Interviewer: The starting design is a 64-residue minibinder against a Helicobacter 4Fe-4S ferredoxin.

Target: MTFLKRFAREGVLQNMPYATSALSEICIHCKDQPCIAHCPENIITLNPDNLPTLDFSENGCVFCGKCVEICFEHNGEHTGFQREREQTQVIMKISVNACLAWNKSICYSCKDVCPKEIKYLGMFYPEIISCNGCGLCLSRCPNGAIKIERMKDLL

Starting binder: NNEEMSREFMKIDDIYARIEAGDTSDAPDALARILKFLADLDPEYTTARAEMEDWRDNVLEVLA

Backbone model:
């Protein structure tokens, strides 16, 4: 019953860099989950379904590809990852009520680490212009203003 | 320009804070400033646009 229920939920994108909708089927059958120990940023943890996911509380994804490499070595070739998609399955959003810069304090913590594009309207009011879902901005925000949103159309 | 838009956002924010606190005397001026800001704002600033649109709707409700 639980096994069939997990398969019925296949197709929901697991939040891992480069992931396709096929990744969860591979992870269900993966006993050792070697990606967790091989992430140099130590951001891979388990979600409530006991599947690998990213935790951005301390660090972000640098798209090094080591999780993909070790998964391939451990589980063989598969369609669980798509290396040309330098993307996680989430985007970052700014909560304006919590953002120091939106509340007229000088703060560039998110812009300083973003590998994509954050623009300010003048000295304040940062906007996330483009996002690969790396989570670096979330890990650096001094006031917890960065929130995770699932990408609606990742497939 | 970008700095002018930032200053106008701050001005509207200050007026809106007073309206939110119950001083609605500047609501017509706030609406006029909001509409001009939205017309002038570069479309890439989607968060600022969303905030200003929310303020617009609330000010319209006050004026209704």
């Amino acid at each position: 019953m639980t096994f069939l229920k997990r398969f019925a939920r296949e197709g929901v994108l697991q939040n891992m860099p480069y992931a396709t909708s096929a990744l969860s089927e591979i992870c269900i059958h993966c006993k050792d989950q070697p990606c967790i120990a091989h992430c140099p940023e130590n951001i891979i943890t388990l979600n409530p379904d006991n599947l690998p996911t990213l935790d951005f509380s301390e660090n972000g994804c640098v798209f090094c590809g080591k999780c993909v490499e070790i998964c391939f070595e451990h589980n063989g070739e598969h369609t669980g990852f798509q290396r040309e998609r330098e993307q996680t399955q989430v985007i970052m959003k700014i909560s304006v009520n919590a953002c120091l810069a939106w509340n007229k304090s000088i703060c560039y913590s998110c812009k300083d680490v973003c590998p994509k594009e954050i623009k300010y309207l003048g000295m304040f009011y940062p906007e996330i212009i483009s996002c690969n879902g790396c989570g670096l901005c979330l890990s650096r925000c001094p006031n917890g203003a960065i929130k995770i949103e699932r990408m609606k159309d990742l497939l | 320009n970008n700095e002018e838009m930032s200053r106008e956002f701050m001005k509207i924010d200050d007026i809106y804070a007073r309206i939110e606190a119950g001083d609605t005397s500047d609501a017509p001026d706030a609406l006029a400033r909001i509409l001009k800001f939205l017309a002038d704002l570069d479309p890439e600033y989607t968060t600022a646009r969303a905030e200003m649109e929310d303020w617009r709707d609330n000010v319209l409700e006050v004026l209704a």

How does it sit?

Designer: All structures and outcomes here are computed rather than measured. The binder's first helix lies against the target's L121 to Y125 loop and reaches W102 and K104. A binder loop meets target K119, L121 and I129, while the third helix touches V96 and W102 and hydrogen-bonds to E127.

Interviewer: What does N2P+A48F do to the binder?

Designer: It brings a large predicted loss, with no reliable pose. Proline cannot replace N2's hydrogen bonds to the target's Y120 and G122 backbone, and phenylalanine may crowd target E127. Either could be responsible.

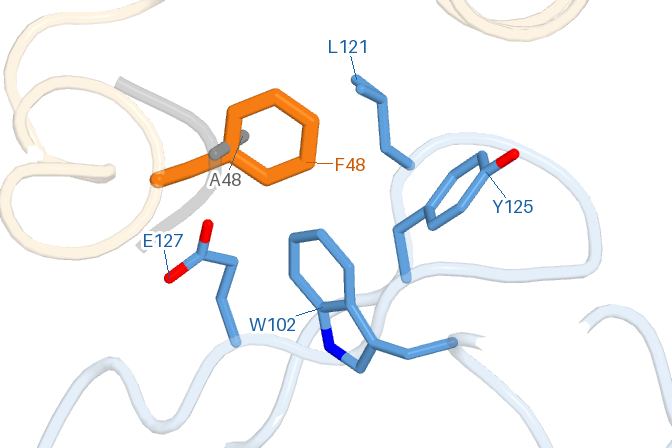
A48F is overlaid on the earlier pose near target W102 and E127, with the old side chain gray, the new orange and target residues blue. Throughout, dashed lines are the polar contacts of just the one model drawn; the text counts only contacts that most of the models share.

Interviewer: And N2E alone?

Designer: Predicted affinity decreases. Glutamate forms a salt bridge with target K119 but gives up those backbone hydrogen bonds, apparently a poor exchange.

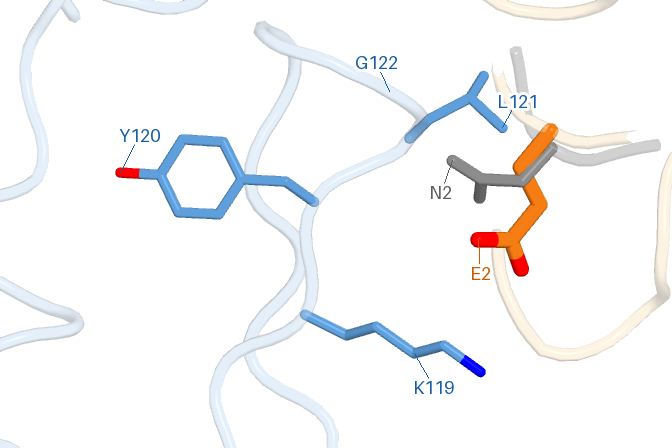
N2E is shown with target K119, Y120 and G122.

Interviewer: How does L41V+E51D fare?

Designer: The modelled interaction gets weaker. Both side chains shorten: loop residue 41 now only grazes target L121, while residue 51 leaves target V96 and scarcely reaches W102. New contacts elsewhere seem not to compensate.

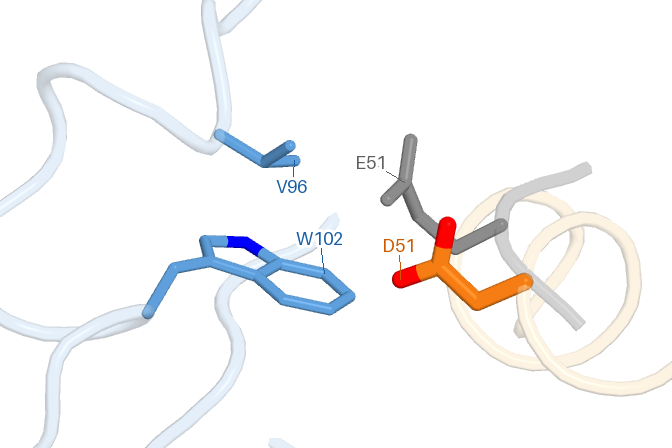
E51D appears beside target V96 and W102.

Interviewer: What about F9S+E44H?

Designer: It is predicted to impair binding severely, and its placement is uncertain. Serine removes a ring that rested against target W102 and Y125, and histidine presumably forfeits the salt bridge to K119.

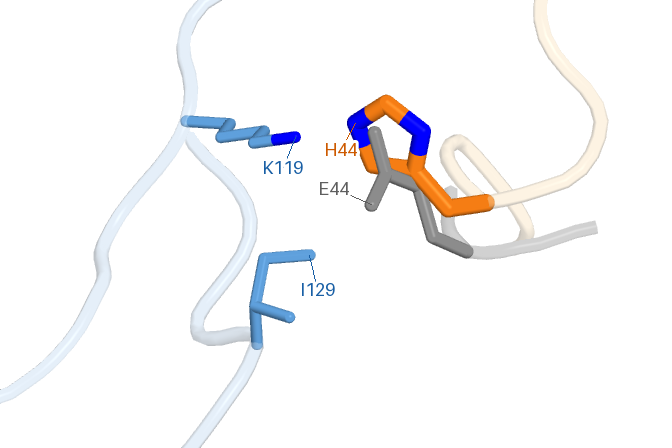
E44H is shown with target K119 and I129.

Interviewer: And M5T+S6W, in the first helix?

Designer: Predicted affinity falls sharply. Both positions still touch target L121, but serine's hydrogen bond to its backbone disappears, and binder N2 and L41 lose their packing there. The bulky tryptophan may displace its neighbours.

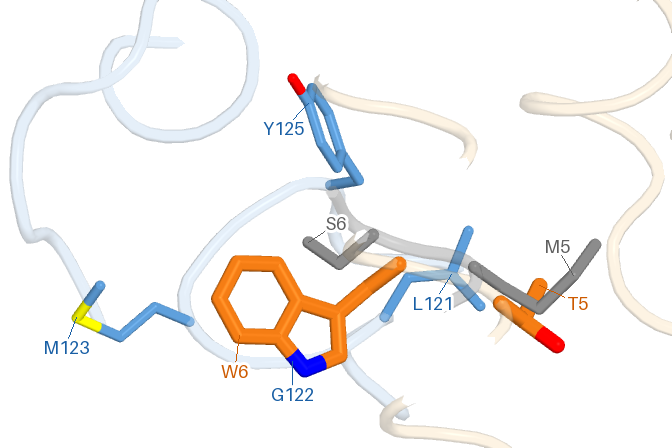
M5T+S6W appears near target L121 and G122.

Interviewer: What happens with F9I?

Designer: It gives a predicted gain and becomes the baseline. Isoleucine keeps contact with target Y125, though not W102 in this model. Binder D13 gains a hydrogen bond to Y125, and binder T46 one to E127, while M5 and S6 loosen from target L121. A smaller hydrophobic group may let the helix settle differently.

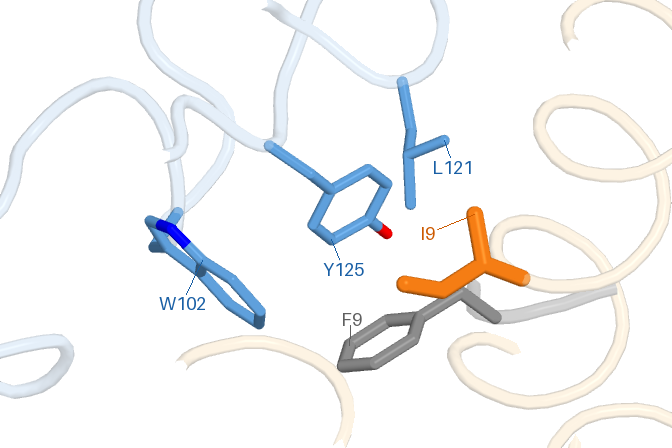
F9I is shown with target W102, L121 and Y125.

Interviewer: From that baseline, what about I9W+Y45E?

Designer: This candidate is predicted to destabilize the complex greatly, leaving no dependable pose. Tryptophan may be too large beside target Y125, and glutamate replaces a well-packed ring with negative charge near target E127.

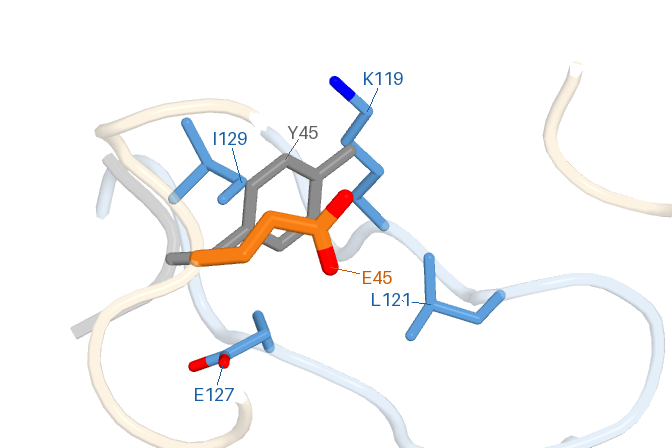
Y45E appears among target K119, L121, E127 and I129.

Interviewer: And M10R?

Designer: The modelled interaction gets much weaker. Methionine lies against target F124 and Y125; arginine retains only F124, and binder D13 loses its hydrogen bond to Y125. This aromatic patch seems to prefer a nonpolar partner.

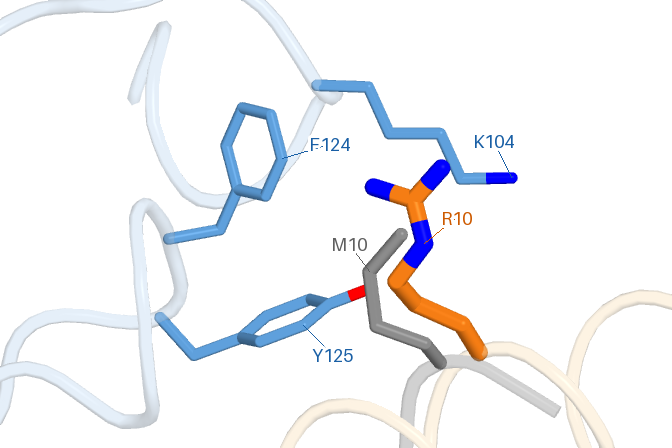
M10R is shown with target K104, F124 and Y125.

Interviewer: What does T47K+A48S do in the third helix?

Designer: The predicted loss is large, and no trustworthy pose emerges. Both original residues touch target W102 and hydrogen-bond to E127. Lysine offers a complementary charge, but may not fit where threonine does.

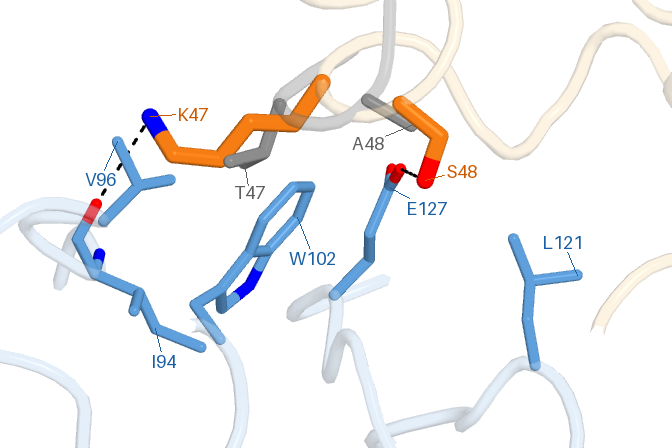
T47K+A48S appears near target W102 and E127.

Interviewer: How about S6R+M10K?

Designer: Predicted affinity drops steeply, with no clear binding arrangement. Serine was only brushing target L121 and G122, but methionine's aromatic contacts are at stake, and added positive charge may sit poorly near target K104.

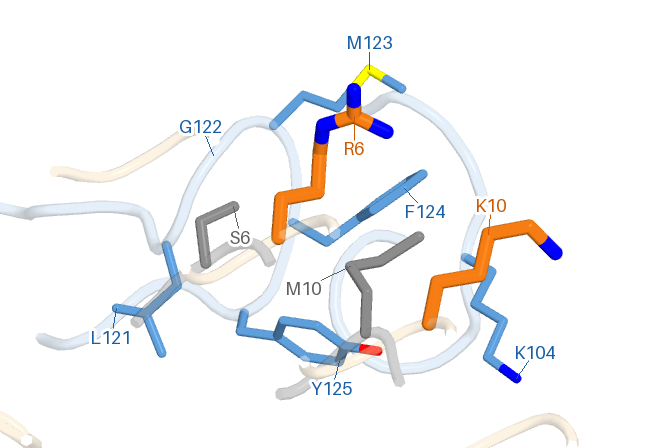
S6R+M10K is shown with target K104 and the L121 to Y125 loop.

Interviewer: And M10Q+E44Y?

Designer: It is predicted to impair binding greatly. Without a reliable pose, I can only infer that a more polar residue beside target F124 and Y125, or losing the charge paired with K119, is costly.

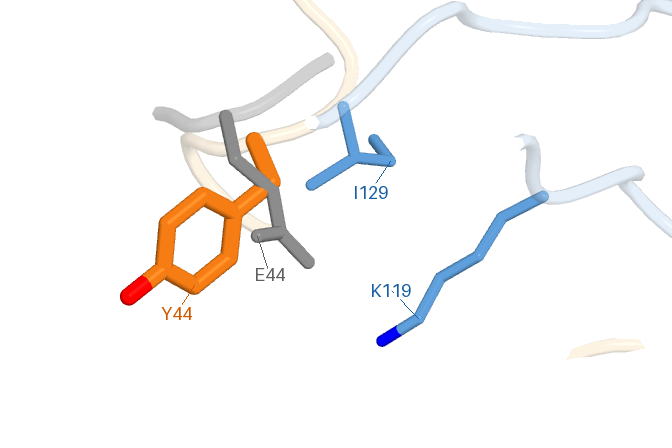
E44Y appears beside target K119 and I129.

Interviewer: What comes of S6E+Y45W?

Designer: The pair is predicted to stabilize the complex, and both changes carry forward. Glutamate reaches along the target loop, hydrogen-bonding to the backbone of G122, M123 and F124, whose amide groups would suit a carboxylate. Tryptophan keeps target K119, L121 and E127 and exchanges I129 for Y120, although binder N2 loses its bond to Y120. Either change could drive the gain.

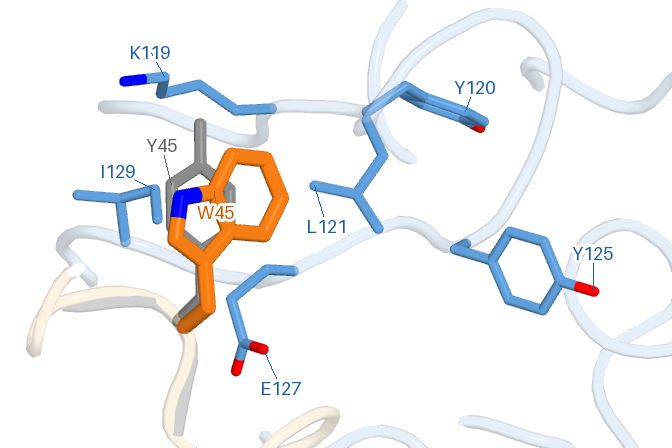
Y45W is shown with target K119, Y120, L121 and E127.

Interviewer: What about I9F+W45Y, restoring two starting residues?

Designer: Predicted affinity decreases. Either residue at position 9 now touches target W102 and Y125, but tyrosine lacks tryptophan's contacts with K119 and Y120. Binder T46 also loses a hydrogen bond to E127. That supports keeping I9 and W45 together.

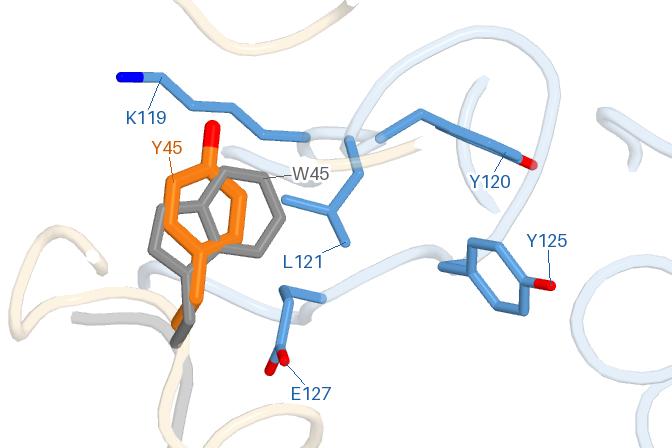
W45Y appears among target K119, Y120, L121 and E127.

Interviewer: And D13Q+W55Y?

Designer: The modelled interaction gets stronger, making this the baseline. Glutamine trades a salt bridge with target K104 for hydrogen bonds to Y125 and the W102 backbone, while binder D14 takes over K104. Position 55 has no persistent target contact before or after, so the contacts point to Q13, though nothing isolates it.

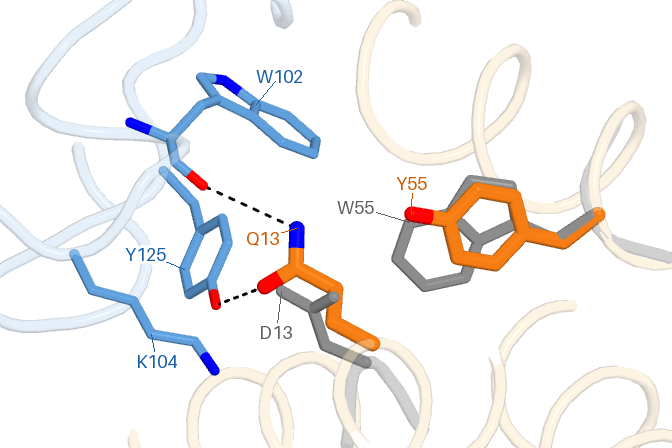
D13Q+W55Y is shown with target W102, K104 and Y125.

Interviewer: How does Q13W+A48L compare?

Designer: It produces a large predicted loss. Tryptophan rests against target K104 without glutamine's hydrogen bonds, and binder E6 and I9 shed contacts too. Leucine preserves alanine's contacts, making position 13 the likelier cause.

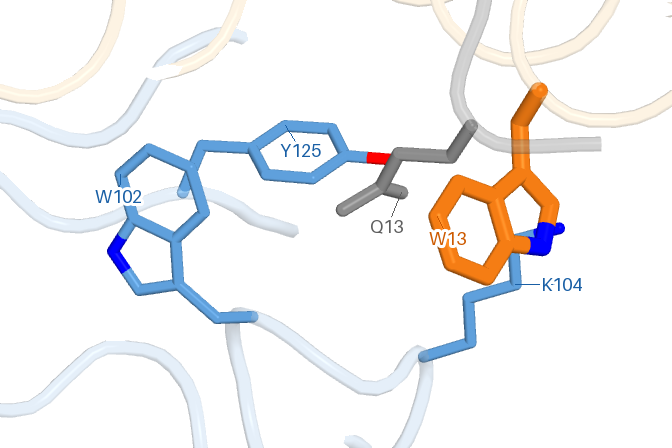
Q13W appears beside target W102, K104 and Y125.

Interviewer: What about E6D+T47I?

Designer: Predicted binding is much weaker. The shorter aspartate still bonds to target M123's backbone but misses F124's. Isoleucine keeps the backbone bond to target E127 but lacks threonine's hydroxyl for the side-chain bond. Both reach and polarity may matter.

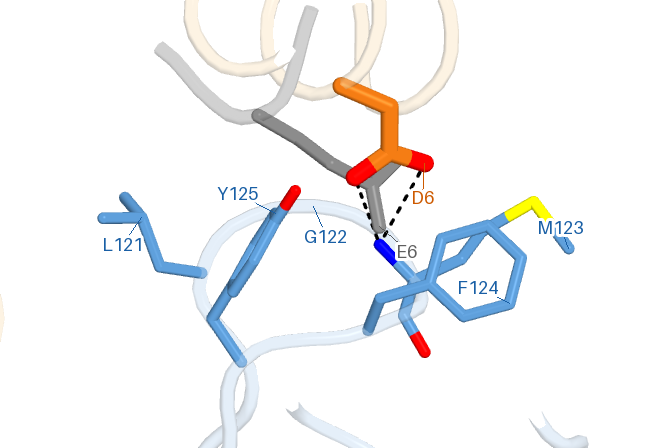
E6D is shown with target G122, M123 and F124.

Interviewer: And T47W+A48L?

Designer: The pair is predicted to destabilize the complex badly, and the pose is unresolved. Larger side chains plausibly keep the start of the third helix from approaching target E127 and W102.

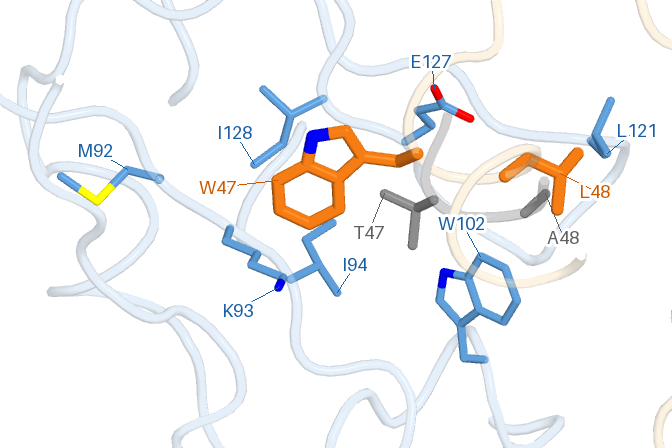
T47W+A48L appears near target I94, W102 and E127.

Interviewer: Which candidate is best overall?

Designer: The one carrying S6E+F9I+D13Q+Y45W+W55Y, with a large predicted gain over the start and a confidently modelled interface.

Final binder: NNEEMEREIMKIQDIYARIEAGDTSDAPDALARILKFLADLDPEWTTARAEMEDYRDNVLEVLA

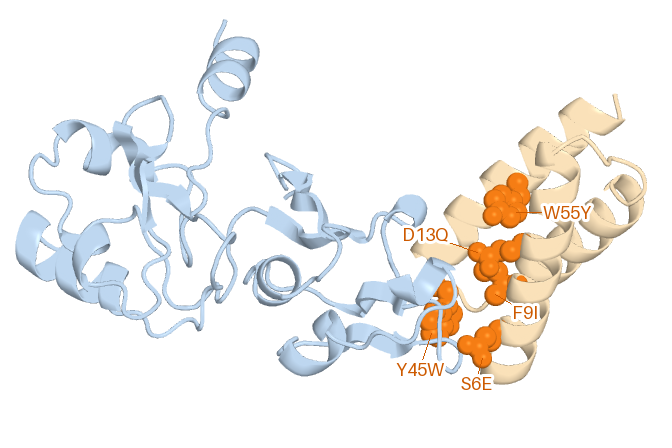
The final complex shows the target in pale blue and the binder in pale orange, with side chains that differ from the start as orange spheres.

Interviewer: What does this target want from a binder?

Designer: In the first helix, the predictions favor glutamate at 6 to reach the target loop's backbone, isoleucine at 9 and methionine at 10 against the aromatic patch, and glutamine at 13 for hydrogen bonds, with D14 pairing with target K104. In the binder's loop, they favor E44 and W45 beside target K119. In the third helix, they favor small residues, T46, T47 and A48, bonding to target E127, and E51 reaching V96 and W102.

They disfavor glutamate at 2 and arginine at 10. Less certainly, since those changes come in pairs, they also disfavor bulk at 47 and 48, tryptophan at 6, 9 or 13, shorter acids at 6 or 51, and removing the charge at 44 or the ring at 45.